# Fitting a nanobody to a loop of ribosome-binding factor A

How do you grip a surface that mixes exposed backbone, small nonpolar side chains and charges? That is the problem on ribosome-binding factor A from Phycisphaerae, where our site spans a loop and neighbouring helices.

The target: MTQRTEQVASTLKRAVQEVLSRGIADPRVHGLITITRVEVSPDLANATVYCTVTPHKHEELSLHGLQSASRWIRRQVADKVRFRRMPQFRFRIDEQLLKQQEVLASIAEATREDERRANLKNKKEN

The starting nanobody: QLQLVESGGGLVQAGGSMRLSCAASGTISDYVMGWHRQAPGKQRELVAKIFEEYTFTDDSVKGRFTISRDNTKNTVYLQMNSLKVEDTAVYYCAAYEPFGPEPAYWGQGTQVTVSS

This is the structural model for those sequences.
């Protein structure tokens, strides 16, 4: 990823988050929506906007509402930033973040199991 | 240029029910439609909104108020049950431009007064 695409991605992340913080009328869009990262194609024509939705139960319906509003969101962002070419947006759930959280949860469970076994060993030796 | 006209307001006893109607001058199927209210000395606040089969209802009236619509009549309704004195306000029908956070069109309002 070039320095140019990284700068565009960073700017879009902030701008999209700002637009969403003002709200969207569609009742499908619900919960706290956080833009976690943006990936911009090398030709600057397309941007994938990754997000999380809290609570998780609102995730599927909110994503549908965001994608339906993607052209409107793009227009609002274009008014805030002055790019020569504004990418088209696609919204997706940040599965990479979810996968990292699963790994951390697995490590935490293994740690609790090790502590439980250590406690049982100590109890037997007393 | 969508024009919105509310009706059905008036005086009602606490615990009573009332149904507000909002007639639109044109097709409403592509709009998010909503009801807002403004009590004396307070800011206008969202009560409920609807798009297709999806609704949102503010927590202060959840379980008591129900928004609905009839696209063939270009009409939106607010069924208000178990009314309380604090529900006293001018109720406004609103239409949002698609996806924007604020209404683009407003009705003139209908007074709802809940007496104890």

All structures here are computed, so every effect on binding is a prediction, not a measurement. Numbering is sequential along each chain, with no antibody scheme.

At the start, the binder's CDR1 and CDR2 meet the target loop around Ala25 and Pro27, while CDR3 reaches from Ala25 to the helical Trp72. Each candidate is built on the current lead and compared with it.

## Lys49→Trp and Tyr54→Arg

In CDR2, Lys49 hydrogen-bonds to the backbone of target Ala25, and Tyr54 lies against target Pro27, Arg28 and Leu61. Replacing both ranks far lower. No reliable pose emerges, perhaps because a backbone bond is lost and a positive charge approaches Arg28.

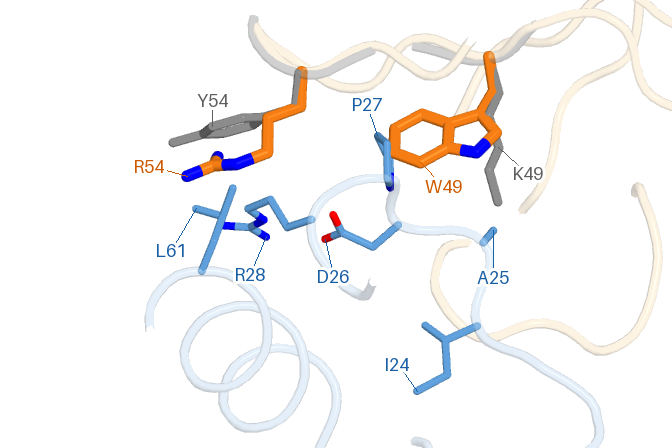
Lys49→Trp and Tyr54→Arg, overlaid on the earlier pose near target Ala25, Pro27 and Arg28, with old side chains gray, new ones orange and target residues blue. Throughout, dashed lines are the polar contacts of just the one model drawn; the description keeps to bonds found in a majority of the models.

## Phe56→Tyr and Pro98→Arg

Phe56 in CDR2 rests on target His30, while Pro98 in CDR3 grazes target Trp72. This pair is predicted to boost binding and is carried forward. Tyr56 keeps His30 and adds target Pro27, which binder Lys49 now touches too; Arg98 only brushes target Ala25. Fuller loop coverage may help, though neither edit can be credited alone.

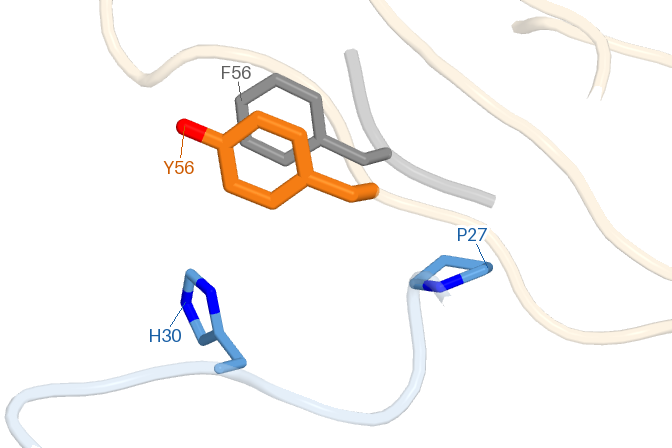
Phe56→Tyr beside target Pro27 and His30.

## Tyr54→Trp and Pro101→Leu

Binder Tyr54 now touches target Pro27 and Arg28, and CDR3's Pro101 nestles against target Arg22, Gly23 and Trp72. The candidate ranks far lower. Trp54 trades Pro27 for Leu61, Leu101 keeps only Gly23, and binder Phe99 loses its backbone bond to target Ala25. Proline's ring may have been holding CDR3 in shape.

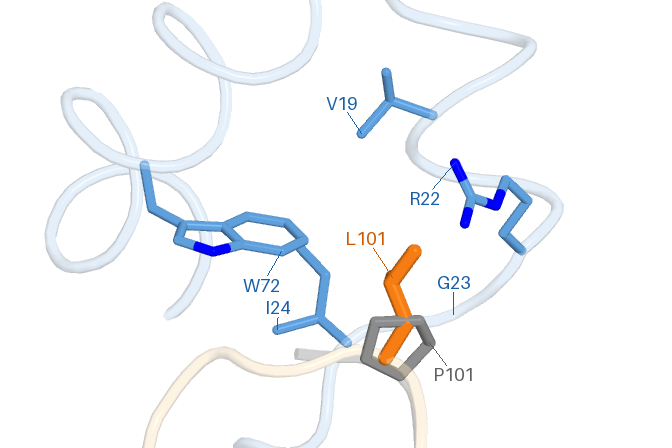
Pro101→Leu among target Arg22, Gly23 and Trp72.

## Thr57→Tyr and Tyr96→Phe

Thr57 in CDR2 has no lasting target contact; Tyr96 in CDR3 sits on target Ala25. Together the edits rank higher and join the current lead. Tyr57 still finds no steady partner and Phe96 keeps Ala25, so these contacts don't explain the gain.

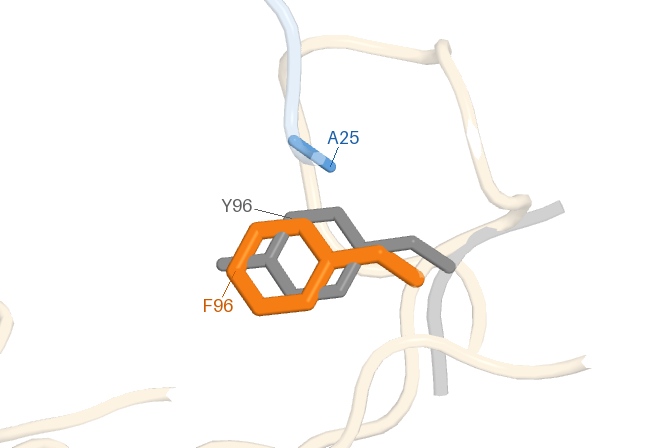
Tyr96→Phe next to target Ala25.

## Thr55→Met and Arg98→Met

In the current lead, Thr55 skims target Pro27. Binder Arg98 now makes a backbone hydrogen bond and a salt bridge with target Asp26, despite the nearby positive charge of target Arg28. Two methionines are predicted to diminish binding sharply. Met55 still skims Pro27, and Met98 merely grazes target Trp72. Losing the hold on Asp26 is a plausible cause.

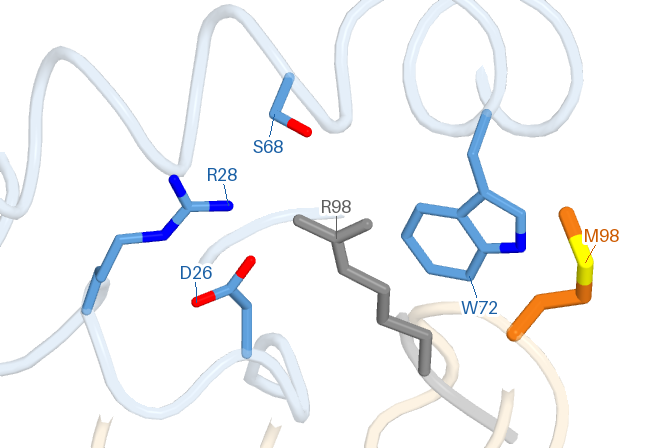
Arg98→Met with target Asp26, Arg28 and Trp72.

## Phe99→Met

Binder Phe99 fits against target Ile24, Ser68, Ala69 and Trp72, with its backbone bonded to Ala25. This single edit ranks far lower. Methionine keeps the bond and Trp72 and adds Asp26, but gives up the rest. A flexible chain probably fills this space less well than a flat ring.

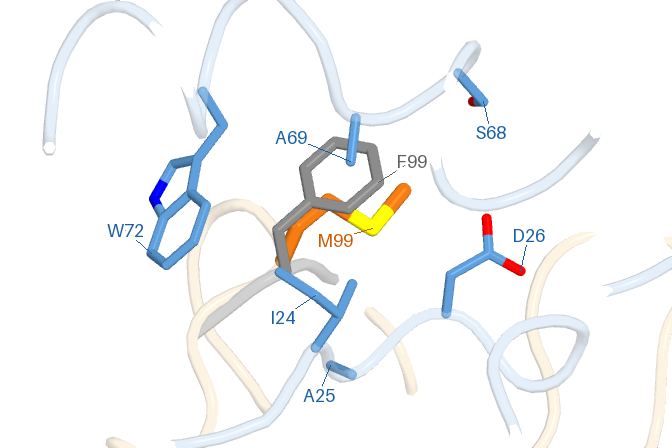
Phe99→Met amid target Ile24, Ser68, Ala69 and Trp72.

## Phe51→Thr and Pro101→Asn

CDR2's Phe51 covers target Pro27, while binder Pro101 meets target Arg22, Gly23 and Trp72. Predicted binding diminishes greatly, and the model settles on no convincing pose. Both edits exchange a nonpolar ring for a small polar group, which likely weakens packing.

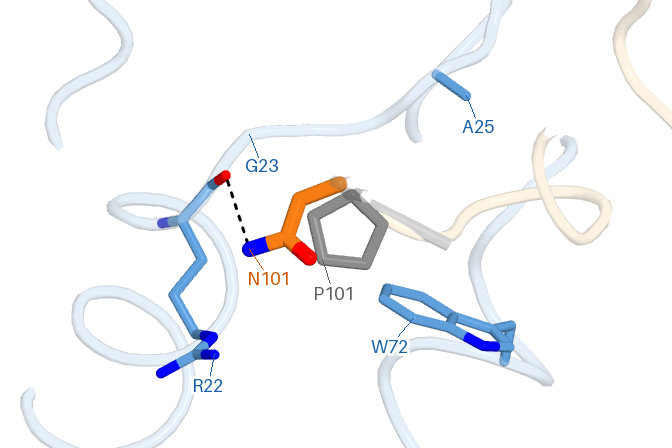
Pro101→Asn near target Arg22, Gly23 and Trp72.

## Phe96→Leu

Binder Phe96 leans on target Ala25. With leucine there, the candidate ranks lower. The contact survives, and binder Arg98 even gains a hydrogen bond to target Ser68, so the contacts leave the drop unexplained. A ring may simply cover alanine better.

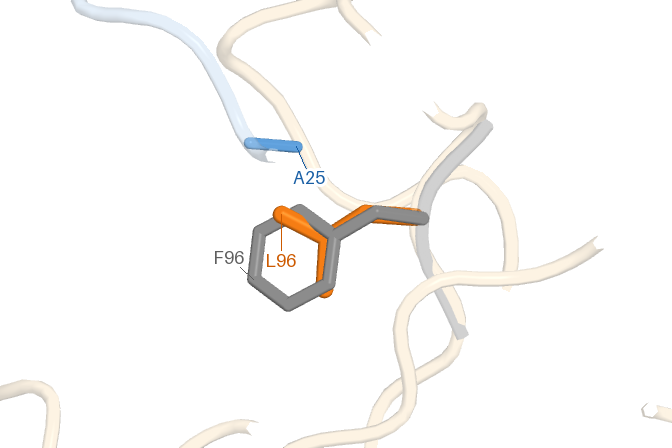
Phe96→Leu beside target Ala25.

## Phe51→Tyr

Here we add a hydroxyl to the binder ring that covers target Pro27. The ranking is essentially unchanged, and the current lead keeps phenylalanine. Tyrosine makes the same contact, suggesting that the ring does the work.

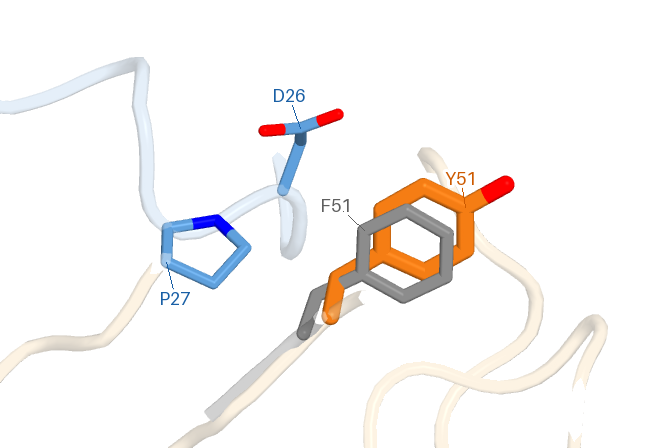
Phe51→Tyr by target Asp26 and Pro27.

## Thr55→Ile and Phe99→Leu

Binder Thr55 hardly reaches target Pro27, whereas Phe99 bridges the target's loop and helix. These edits are predicted to diminish binding greatly. Ile55 stays peripheral. Leu99 keeps target Ile24 and Trp72 but exchanges Ser68 and Ala69 for Ile73 and Gln76, losing its Ala25 bond. Binder Pro101 also leaves target Gly23, so CDR3 appears to slip.

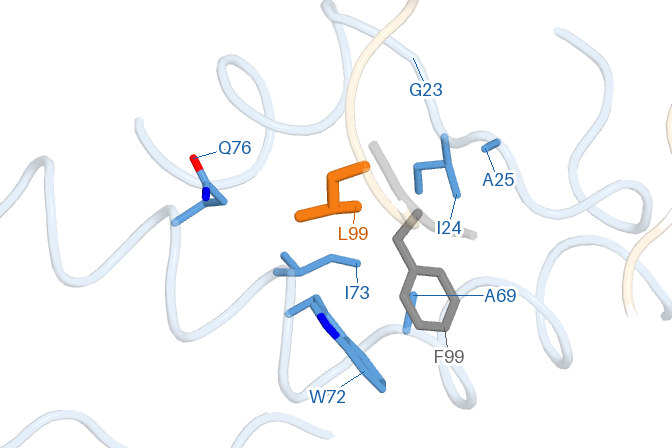
Phe99→Leu with target Ile24, Trp72, Ile73 and Gln76.

## Phe99→Leu and Gly100→Trp

Binder Phe99 and Gly100 both bond to the backbone of target Ala25. Changing them together ranks far lower. Leu99 retains its bond this time but loses target Ser68; Trp100 gives up its own bond and spreads over target Arg22, Trp72 and Gln76. The added bulk apparently cannot replace the original fit.

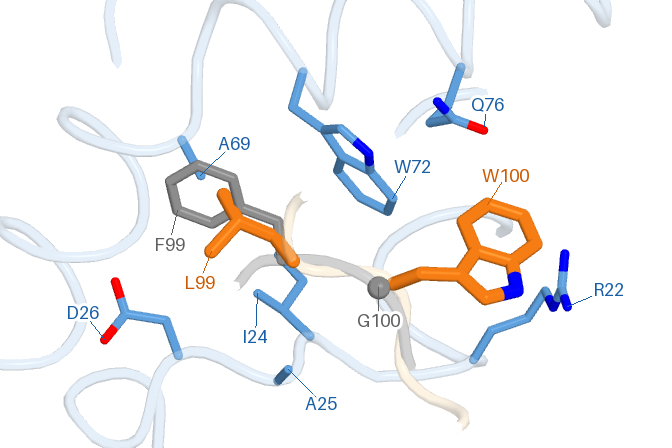
Phe99→Leu and Gly100→Trp near target Arg22, Ala25, Trp72 and Gln76.

## Phe99→Trp and Pro101→Glu

Binder Phe99 and Pro101 share target Trp72, and each also touches the target loop. This candidate ranks lower. Trp99 preserves the packing partners and adds Asp26, but loses the Ala25 bond. Glu101 forms a salt bridge with target Arg22 while leaving Gly23 and Trp72. The charge pair seems insufficient compensation.

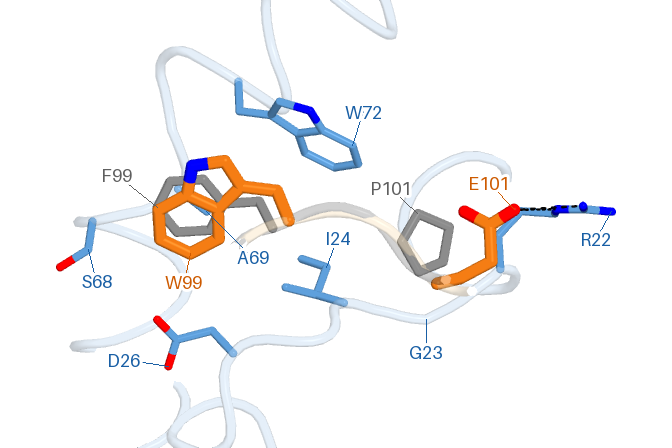
Phe99→Trp and Pro101→Glu with target Arg22, Ile24 and Trp72.

## Pro101→Ile

Now binder Pro101, seated on target Arg22, Gly23 and Trp72, changes alone. The edit is predicted to diminish binding steeply. Isoleucine keeps Arg22 and Trp72 but misses Gly23. Since it too is nonpolar, proline's compact shape or backbone constraint is probably what matters.

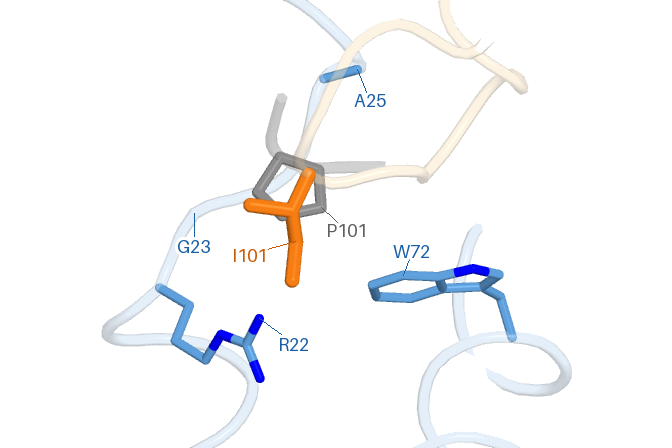
Pro101→Ile against target Arg22, Gly23 and Trp72.

## Lys49→Tyr

Binder Lys49 runs along target Ala25 and Pro27 and hydrogen-bonds to the Ala25 backbone. Tyrosine ranks far lower, with no dependable pose. A rigid ring presumably cannot reach the backbone as slender lysine does.

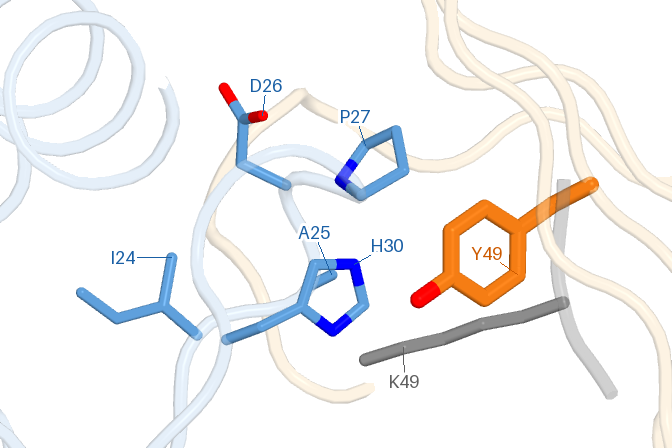
Lys49→Tyr beside target Ile24, Ala25 and Pro27.

## Phe96→Tyr and Pro101→Tyr

Binder Phe96 touches target Ala25, and Pro101 sits on target Arg22, Gly23 and Trp72. The double tyrosine ranks far below the current lead. All those contacts persist, and Tyr101 adds packing and a hydrogen bond to the backbone of target Val19. Contacts alone don't account for this, though losing proline's constraint might.

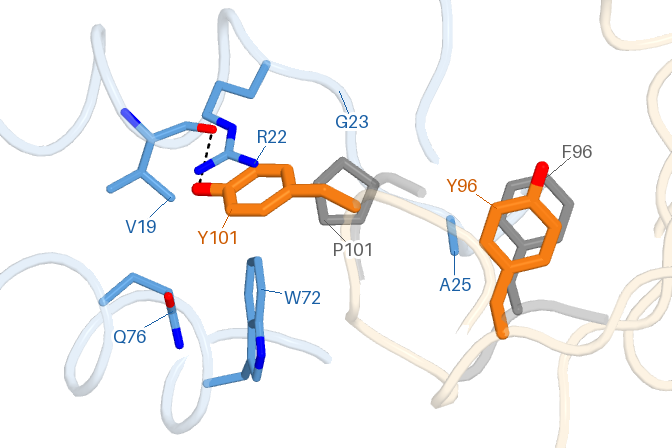
Phe96→Tyr and Pro101→Tyr with target Val19, Arg22, Ala25 and Trp72.

## Gly100→Pro

Binder Gly100 has no side chain and bonds through its backbone to target Ala25. Proline is predicted to boost binding, and the edit is kept. Lacking an amide hydrogen, Pro100 forfeits that bond but rests on target Trp72; elsewhere, binder Tyr54 leaves target Pro27. Ring packing and a stiffer turn may outweigh those losses.

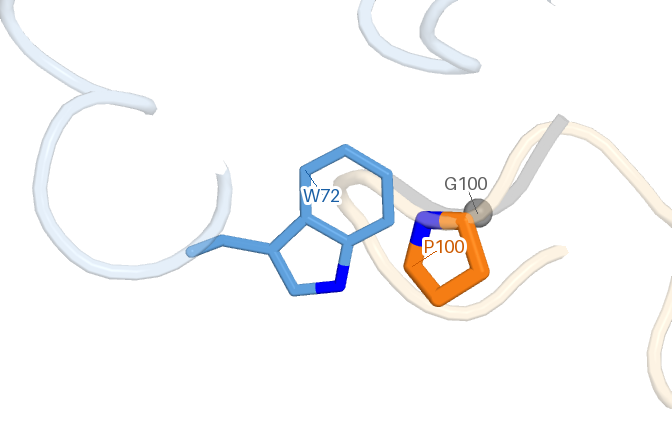
Gly100→Pro next to target Trp72.

## The resulting design

The best design overall carries Phe56→Tyr, Thr57→Tyr, Tyr96→Phe, Pro98→Arg and Gly100→Pro. It ranks far higher than the start, and its interface is modelled with confidence.

Its sequence: QLQLVESGGGLVQAGGSMRLSCAASGTISDYVMGWHRQAPGKQRELVAKIFEEYTYYDDSVKGRFTISRDNTKNTVYLQMNSLKVEDTAVYYCAAFERFPPEPAYWGQGTQVTVSS

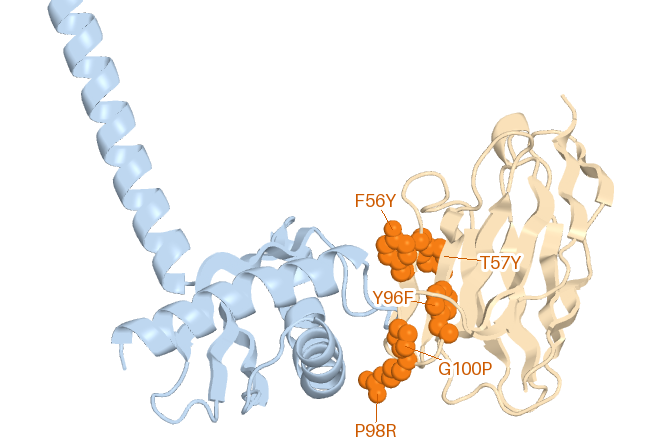
The whole final complex, with the target pale blue, the binder pale orange and side chains that differ from the start as orange spheres.

## What this target wants

Along the target loop, the predictions favor backbone recognition surrounded by nonpolar cover. Binder Lys49 bonds to target Ile24 and Ala25, while binder Val32, Phe96 and either phenylalanine or tyrosine at 51 cover target Ala25 and Pro27. Binder Tyr54 meets target Arg28 and Leu61, Tyr56 meets target His30, and Arg98 pairs with target Asp26.

Around target Trp72, they favor phenylalanine at binder position 99, its backbone bonded to target Ala25, followed by prolines at 100 and 101.

In the binder, they argue against aromatics at 49, aliphatic replacements at 96 or 99, giving up Pro101 and, less certainly, removing the charge at 98. In these models, an extra hydrogen bond or salt bridge is a poor trade for the shape of CDR3.